Side-chain recognition between a minibinder and a DUF4258 protein

The target was a DUF4258 domain-containing protein from Actinomycetota.

Target sequence: MKPVILASARKHGITDEDMLHAFRNAILESADDDITMVIGPNRHGNLIEVGLVRSNDNILIIHAMQARKKYLR

Starting minibinder sequence: SEKEKIKKKKKEKKKEFKKADKMSPKEKKNLVYDLLALIVQMKEFGIPKDEYKEIVDIAFKLIKINPNINKKLVKFVKKDILSN

Predicted complex (target, then binder):
């Protein structure tokens, strides 16, 4: 299933390709109701956080940025 | 083809909407998110706004009557799909 990437997810300069890389290779996942935050590497191995919602037919990526320390314990 | 996949999804989601009054809150939420994803895909594919307006109207109707939808997500999508 290929995620649908919203413009809001791009506002911190993370490329679509790096978001997808982190999503596919996620090392951590934390869900709060509708929103799932995944932590995974970009294509250079640097950790980014990707915020998404899942439905039956889709994954919507709504947020992406350099991983925040609270996820890196 | 990508255009045919989108047209098929549009038809499928309209059919699901006709049954919305019998859906659980979770099913309605999933339908809303699928409709929002479809709108983004249609816009990114270059489909004119007047050709997907019906799907936008359905999505926001469901959002209006189902306050369980994540308000932050709705705000982001509104900016995404209503920018002209």
């Amino acid at each position: 299933m290929k995620p649908v990437i919203l413009a809001s997810a791009r506002k911190h300069g993370i490329t679509d390709e790096d978001m997808l890389h982190a999503f596919r290779n996620a090392i951590l996942e934390s869900a709060d109701d509708d929103i799932t935050m995944v932590i995974g590497p970009n294509r250079h191995g640097n950790l980014i956080e990707v915020g998404l919602v899942r439905s039956n037919d889709n994954i919507l990526i709504i947020h992406a940025m350099q991983a925040r320390k609270k996820y890196l314990r | 083809s990508e255009k045919e996949k989108i047209k098929k999804k549009k038809k499928e989601k309209k059919k699901e909407f006709k049954k919305a009054d019998k859906m659980s809150p979770k099913e309605k939420k999933n339908l809303v998110y699928d409709l929002l994803a479809l709108i983004v895909q249609m816009k990114e594919f270059g489909i004119p706004k007047d050709e997907y307006k019906e799907i936008v109207d359905i999505a926001f109707k469901l959002i209006k009557i189902n306050p369980n939808i994540n308000k932050k997500l709705v705000k982001f999508v509104k900016k995404d799909i209503l920018s002209n």

All structures and binding outcomes described here are computer predictions, not measurements.

The first variant introduced Asn30→Tyr + Asp34→Trp + Ala37→Leu into the binder's second helix. Versus the template (the best design so far, initially the starting sequence), it was predicted to bind far worse. Binder Asn30 had rested against target Ser55 and Asn56, binder Asp34 had hydrogen-bonded to target Ser55 and Asn58, and binder Ala37 had fitted against target Val4, Asn58 and Leu60. The variant could not be placed reliably. The larger side chains may have overfilled a close-fitting surface, though no single mutation could be blamed.

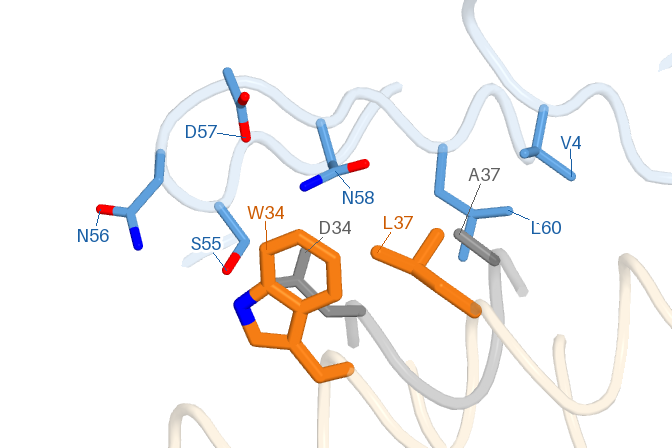
Asp34→Trp and Ala37→Leu, with old side chains in gray, new ones in orange, and target residues including Val4, Ser55, Asn58 and Leu60 in blue. Throughout, dashed lines are the polar contacts of just the one model drawn; the text counts only contacts that most of the models share.

The Tyr33→His variant was expected to bind about as strongly as the template, which was retained. On the second helix, tyrosine had hydrogen-bonded to target Asp34 and lain against it and Val53. Histidine kept the Val53 contact and touched target Ser55 instead of Asp34. A smaller ring apparently sufficed.

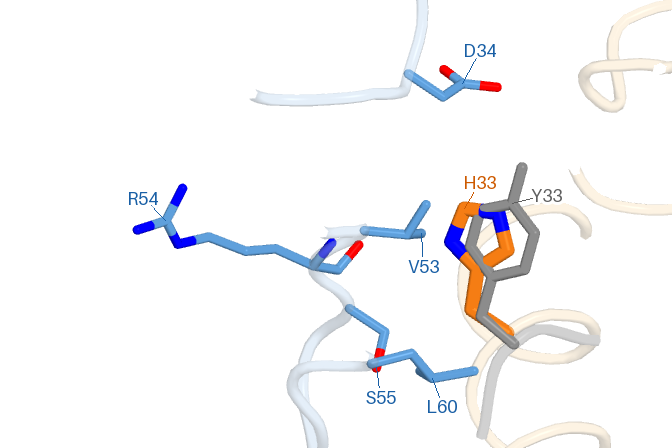
Tyr33→His beside target Asp34, Val53 and Ser55.

For Tyr33→His + Asp34→His + Asp80→Met, the computed outcome against the template was strongly negative for binding. The binder adopted a different pose, with His33 at target Gly45 and Leu47, and His34 at target His21, Pro41 and Asn42. In the fourth helix, Asp80 had hydrogen-bonded to the backbone of target Ala7, whereas methionine found no lasting partner. Since His33 alone had been tolerated, replacing one or both aspartates was the likelier cause.

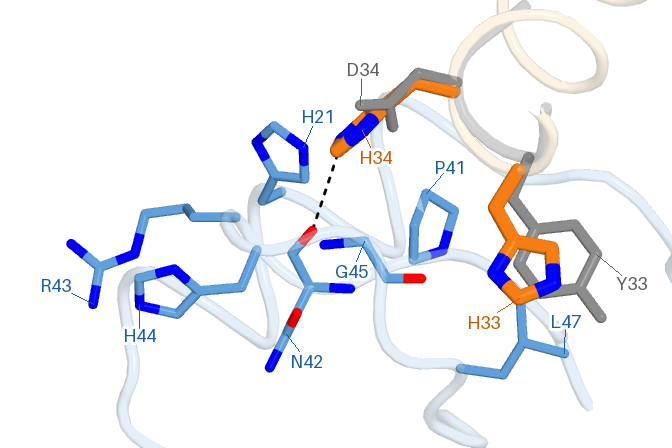
Asp34→His and Tyr33→His near target His21, Asn42, Gly45 and Leu47, with the template binder superposed on the new pose.

The predicted outcome for Leu36→Tyr + Ala37→Tyr + Glu44→Tyr, relative to the template, was a large loss. Along the second helix, Leu36 had grazed target Leu60, Ala37 had sat close against the target, and Glu44 had formed a salt bridge with target Arg10. No dependable complex emerged. Crowding at position 37 was again plausible, but could not be separated from the other changes.

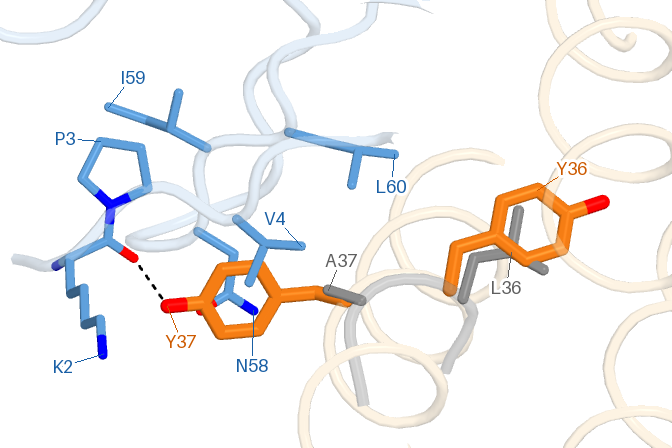
Ala37→Tyr and Leu36→Tyr beside target Val4, Asn58 and Leu60.

Versus the template, Glu44→His was predicted to bind better, and it became the new template. The salt bridge to target Arg10 disappeared and histidine made no persistent contact, while binder Asp34 gained a hydrogen bond to the backbone of target Asp57. An exposed ion pair can contribute little because water solvates both charges well, but the local contacts did not explain the gain.

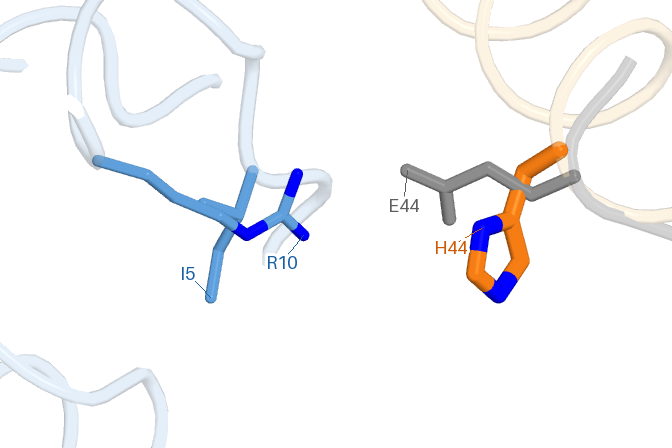
Glu44→His with target Ile5 and Arg10.

The Glu2→Trp + Ala37→Gln + Val40→Trp variant was modelled as binding far less strongly than the template. Binder Glu2, in the first helix, had made no lasting contact, whereas Ala37 and Val40 had met a largely nonpolar patch, the valine touching target Val4 and Leu6. The variant had no well-defined position on the target. Enlarging these two residues may have held the second helix away, although neither change was isolated.

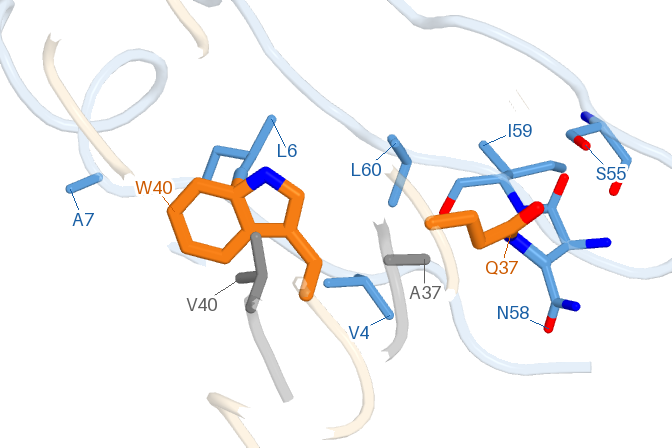
Ala37→Gln and Val40→Trp near target Val4, Leu6, Asn58 and Leu60.

Computed against the template, Phe76→Tyr was essentially flat for binding and was not carried forward. Either ring, projecting from the fourth helix, lay against target Ser8 and Ile62. The added hydroxyl found no hydrogen-bond partner on the target, consistent with its lack of effect.

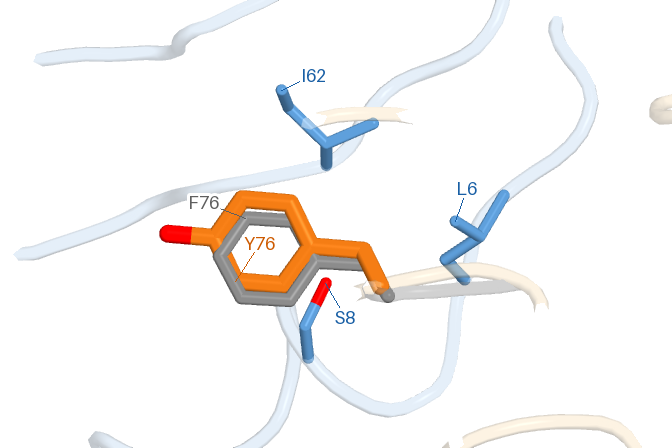
Phe76→Tyr beside target Leu6, Ser8 and Ile62.

The modelled outcome for Phe76→Trp, with the template as reference, was a loss. The indole retained target Ser8 and Ile62 and reached His63, and binder Leu73 gained contact with target Ile62. However, binder Asn30 left target Asn56, and binder Asp34 lost its bond to the target Asp57 backbone. Extra packing on the fourth helix may have come at the expense of the second helix's fit.

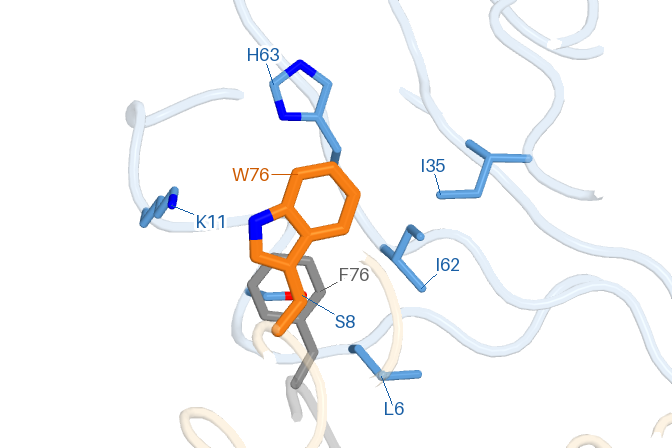
Phe76→Trp with target Ser8, Ile62 and His63.

Versus the template, Asn70→Leu was predicted to bind far worse. This asparagine, in the loop before the fourth helix, had hydrogen-bonded to target Asp33 and rested on target Asp34 and Ile35. With leucine, no convincing binding mode was found. The two side chains are similar in size, so the loss of the polar amide beside an acidic loop was the likely cause.

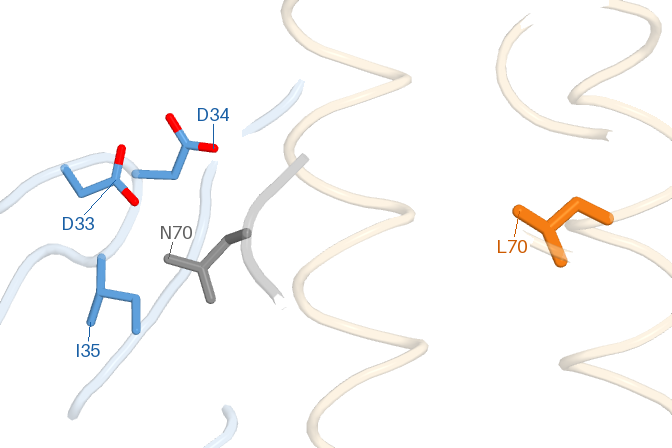
Asn70→Leu near target Asp33, Asp34 and Ile35, with the variant superposed on the template's pose.

The Gln41→Arg variant was predicted to bind more strongly than the template and replaced it, carrying His44 along. Glutamine, on the second helix, had simply leaned on target Val4. Arginine preserved that contact and added hydrogen bonds to target Asn58 and the backbone of target Lys2, while binder Lys9 gained a salt bridge to target Asp57. Arginine seemed to suit the site because its aliphatic stem could cover the valine while its guanidinium group reached acceptors beyond.

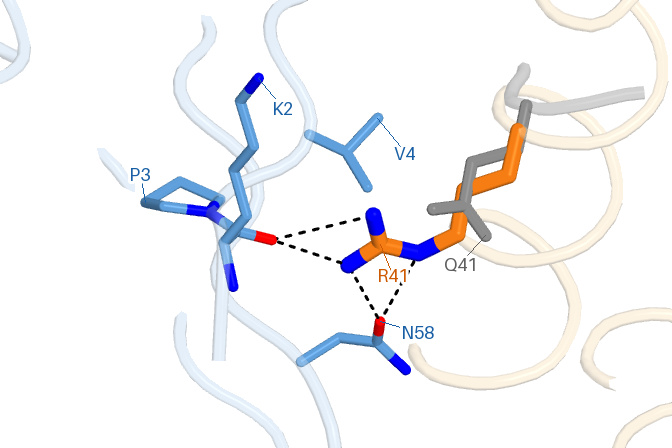
Gln41→Arg beside target Lys2, Val4 and Asn58.

For Arg41→Gln + His44→Glu + Asn70→Gly, the computed outcome against the new template was negative for binding. Glutamine lacked arginine's hydrogen bonds and only brushed target Val4, and binder Lys9 lost its salt bridge. His44 had lightly touched target Ile5, but glutamate found no steady partner, not even Arg10. Glycine gave up the contacts with target Asp33, Asp34 and Ile35. Because two favorable mutations were reversed at the same time, glycine's own cost was unknown.

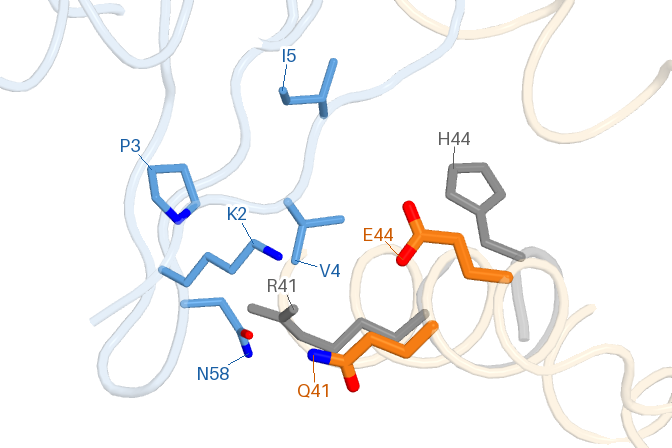
Arg41→Gln and His44→Glu with target Lys2, Val4, Ile5 and Asn58.

The predicted outcome for Arg41→Asp, relative to the template, was a large loss. Aspartate scarcely reached target Val4 and made neither of arginine's hydrogen bonds. Binder Lys9 parted from target Asp57, and binder Asn70 from target Asp33 and Asp34, and new nonpolar contacts elsewhere did not compensate. A short carboxylate cannot donate a hydrogen bond to a backbone carbonyl, which probably made it a poor match here.

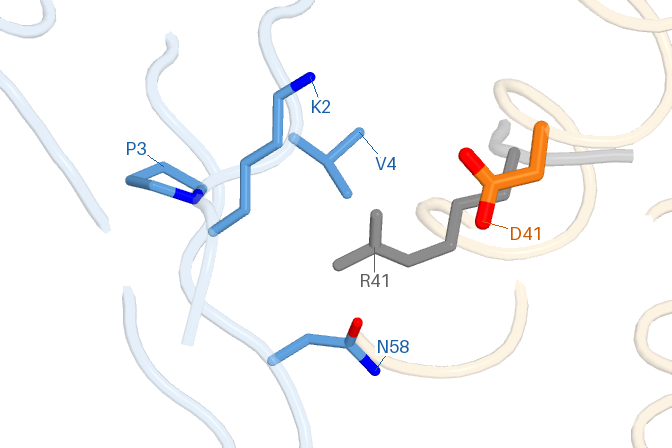
Arg41→Asp near target Lys2, Val4 and Asn58.

Versus the template, Leu36→Asp was expected to bind far worse. Leucine had made only glancing contact with target Leu60, yet the variant could not be positioned with confidence. So slight a contact hardly explained the result. Leucine may have supported the binder's own helical packing, or a charge may have been costly beside a nonpolar surface.

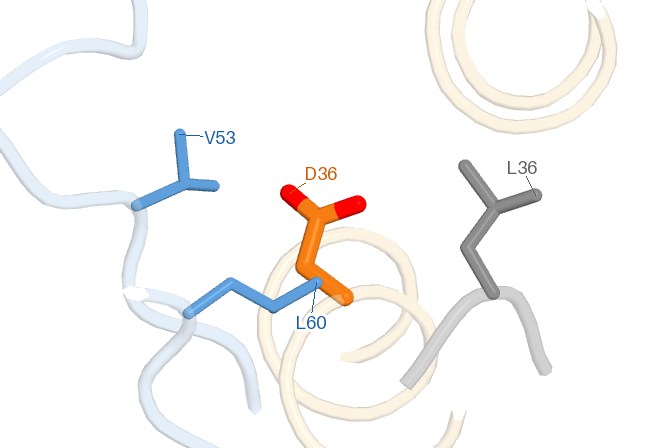
Leu36→Asp near target Val53 and Leu60, with the variant superposed on the template's pose.

The His44→Leu variant was computed to bind far less strongly than the template. Histidine had only skimmed target Ile5, and leucine made no stable contact. The contacts did not account for this result, although histidine had now been favored over both an acidic and an aliphatic residue.

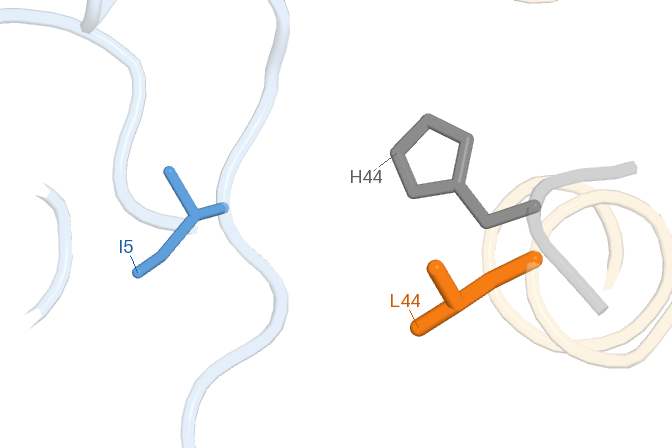
His44→Leu beside target Ile5.

Computed against the template, Phe76→Asp was about neutral for binding, and phenylalanine was kept. Aspartate gave up the contact with target Ile62 but stayed against target Ser8 and hydrogen-bonded to it. With both a hydroxyl and a hydrocarbon within reach, this position could apparently trade nonpolar packing for a polar bond.

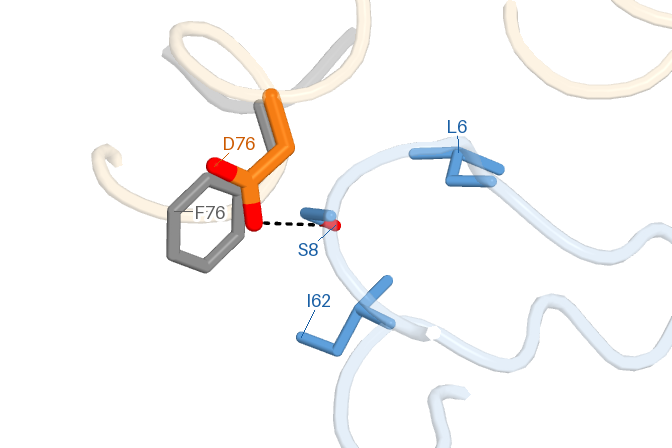
Phe76→Asp with target Leu6, Ser8 and Ile62.

The modelled outcome for Phe76→Gln, compared with the template, was a loss. Glutamine touched target Ser8 but offered neither phenylalanine's contact with Ile62 nor aspartate's hydrogen bond. Binder Asn70 also lost its bond to target Asp33. Polarity alone seemed no substitute for the packing it displaced.

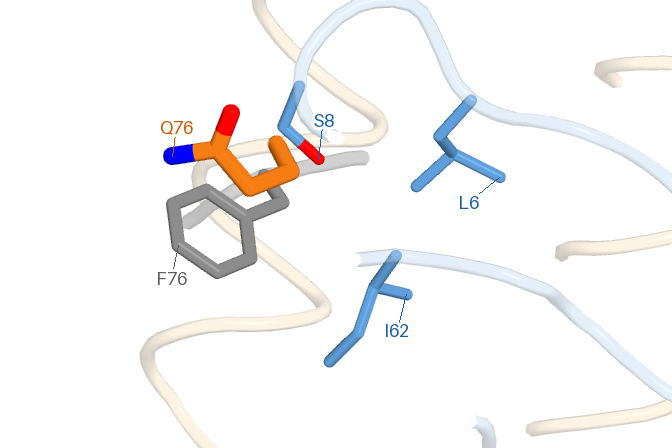
Phe76→Gln near target Leu6, Ser8 and Ile62.

Versus the template, Lys64→Asp + Leu73→Ile + Phe76→Leu was predicted to bind better, and all three mutations were carried forward. Position 64, in the third helix, had no regular target contact before or after. In the fourth helix, Ile73 kept leucine's contact with target Val53 and added Ile35, while Leu76 held target Ile62 and released Ser8. Binder Asn70 shifted from target Asp34 and Ile35 toward Asp33, gaining a backbone hydrogen bond, and binder Ala37 lost touch with target Leu60. The branched aliphatic pair may have fitted the target's strands better, but no mutation could be credited individually.

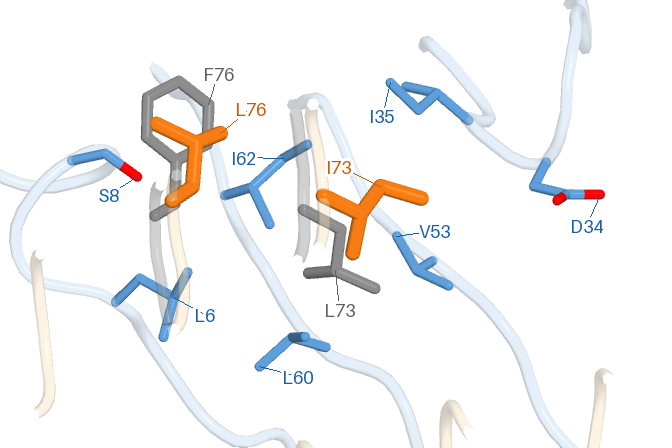
Leu73→Ile and Phe76→Leu beside target Ser8, Ile35, Val53 and Ile62.

The Asn70→Arg variant was expected to bind far less strongly than this new template. Asparagine had hydrogen-bonded to both the side chain and the backbone of target Asp33, whereas arginine bonded to the backbone of target Asp32. Across the interface, binder Arg41 lost its hold on target Met1 and Lys2. The acidic loop seemed to reward the geometry of a short amide more than a complementary charge.

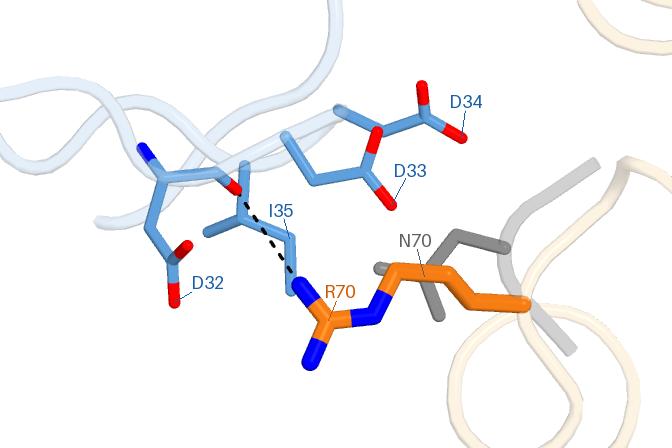
Asn70→Arg with target Asp32, Asp33 and Asp34.

The best design overall carried Gln41→Arg + Glu44→His + Lys64→Asp + Leu73→Ile + Phe76→Leu. It was predicted to bind far better than the starting design, and its interface was modelled with confidence.

Final minibinder sequence: SEKEKIKKKKKEKKKEFKKADKMSPKEKKNLVYDLLALIVRMKHFGIPKDEYKEIVDIAFKLIDINPNINKKIVKLVKKDILSN

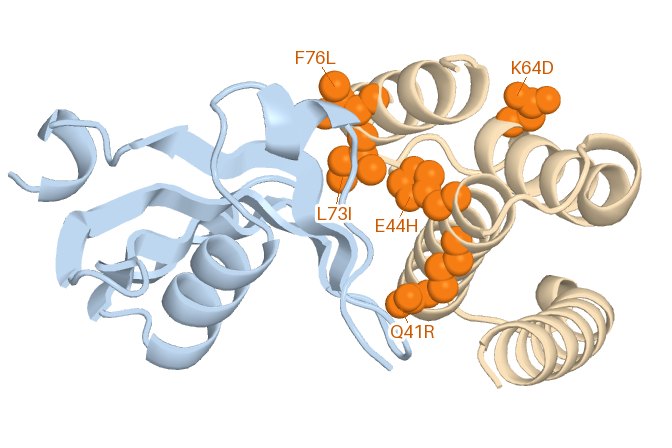
The whole final complex, with the target in pale blue, the binder in pale orange, and side chains that differ from the start as orange spheres.

Taken together, the predictions favored a binder that covered the target's nonpolar surface with modestly sized side chains and bonded to its loops. The best-supported polar anchors were Arg41, a long donor reaching target Asn58 and the Lys2 backbone, and Asn70, a short amide engaging target Asp33. Binder Asp34 bonded to the target loop from Ser55 to Asn58, and binder Asp80 to the target Ala7 backbone, though neither was varied alone. Binder Lys9 and Lys13 paired with target Asp57, and binder Lys29 with target Asp34.

For packing, the favored binder had a ring at position 33 against target Val53, a small residue at 37, valine at 40 against target Val4 and Leu6, and branched aliphatic residues at 73 and 76 against target Ile35, Val53 and Ile62. Position 76 also accepted phenylalanine, tyrosine or aspartate, but tryptophan and glutamine fared worse. Leu36 and His44 were worth keeping despite their scant contacts. The predictions argued against acidic residues at 36 or 41, leucine at 44, leucine or arginine at 70, and clusters of bulkier residues along the second helix.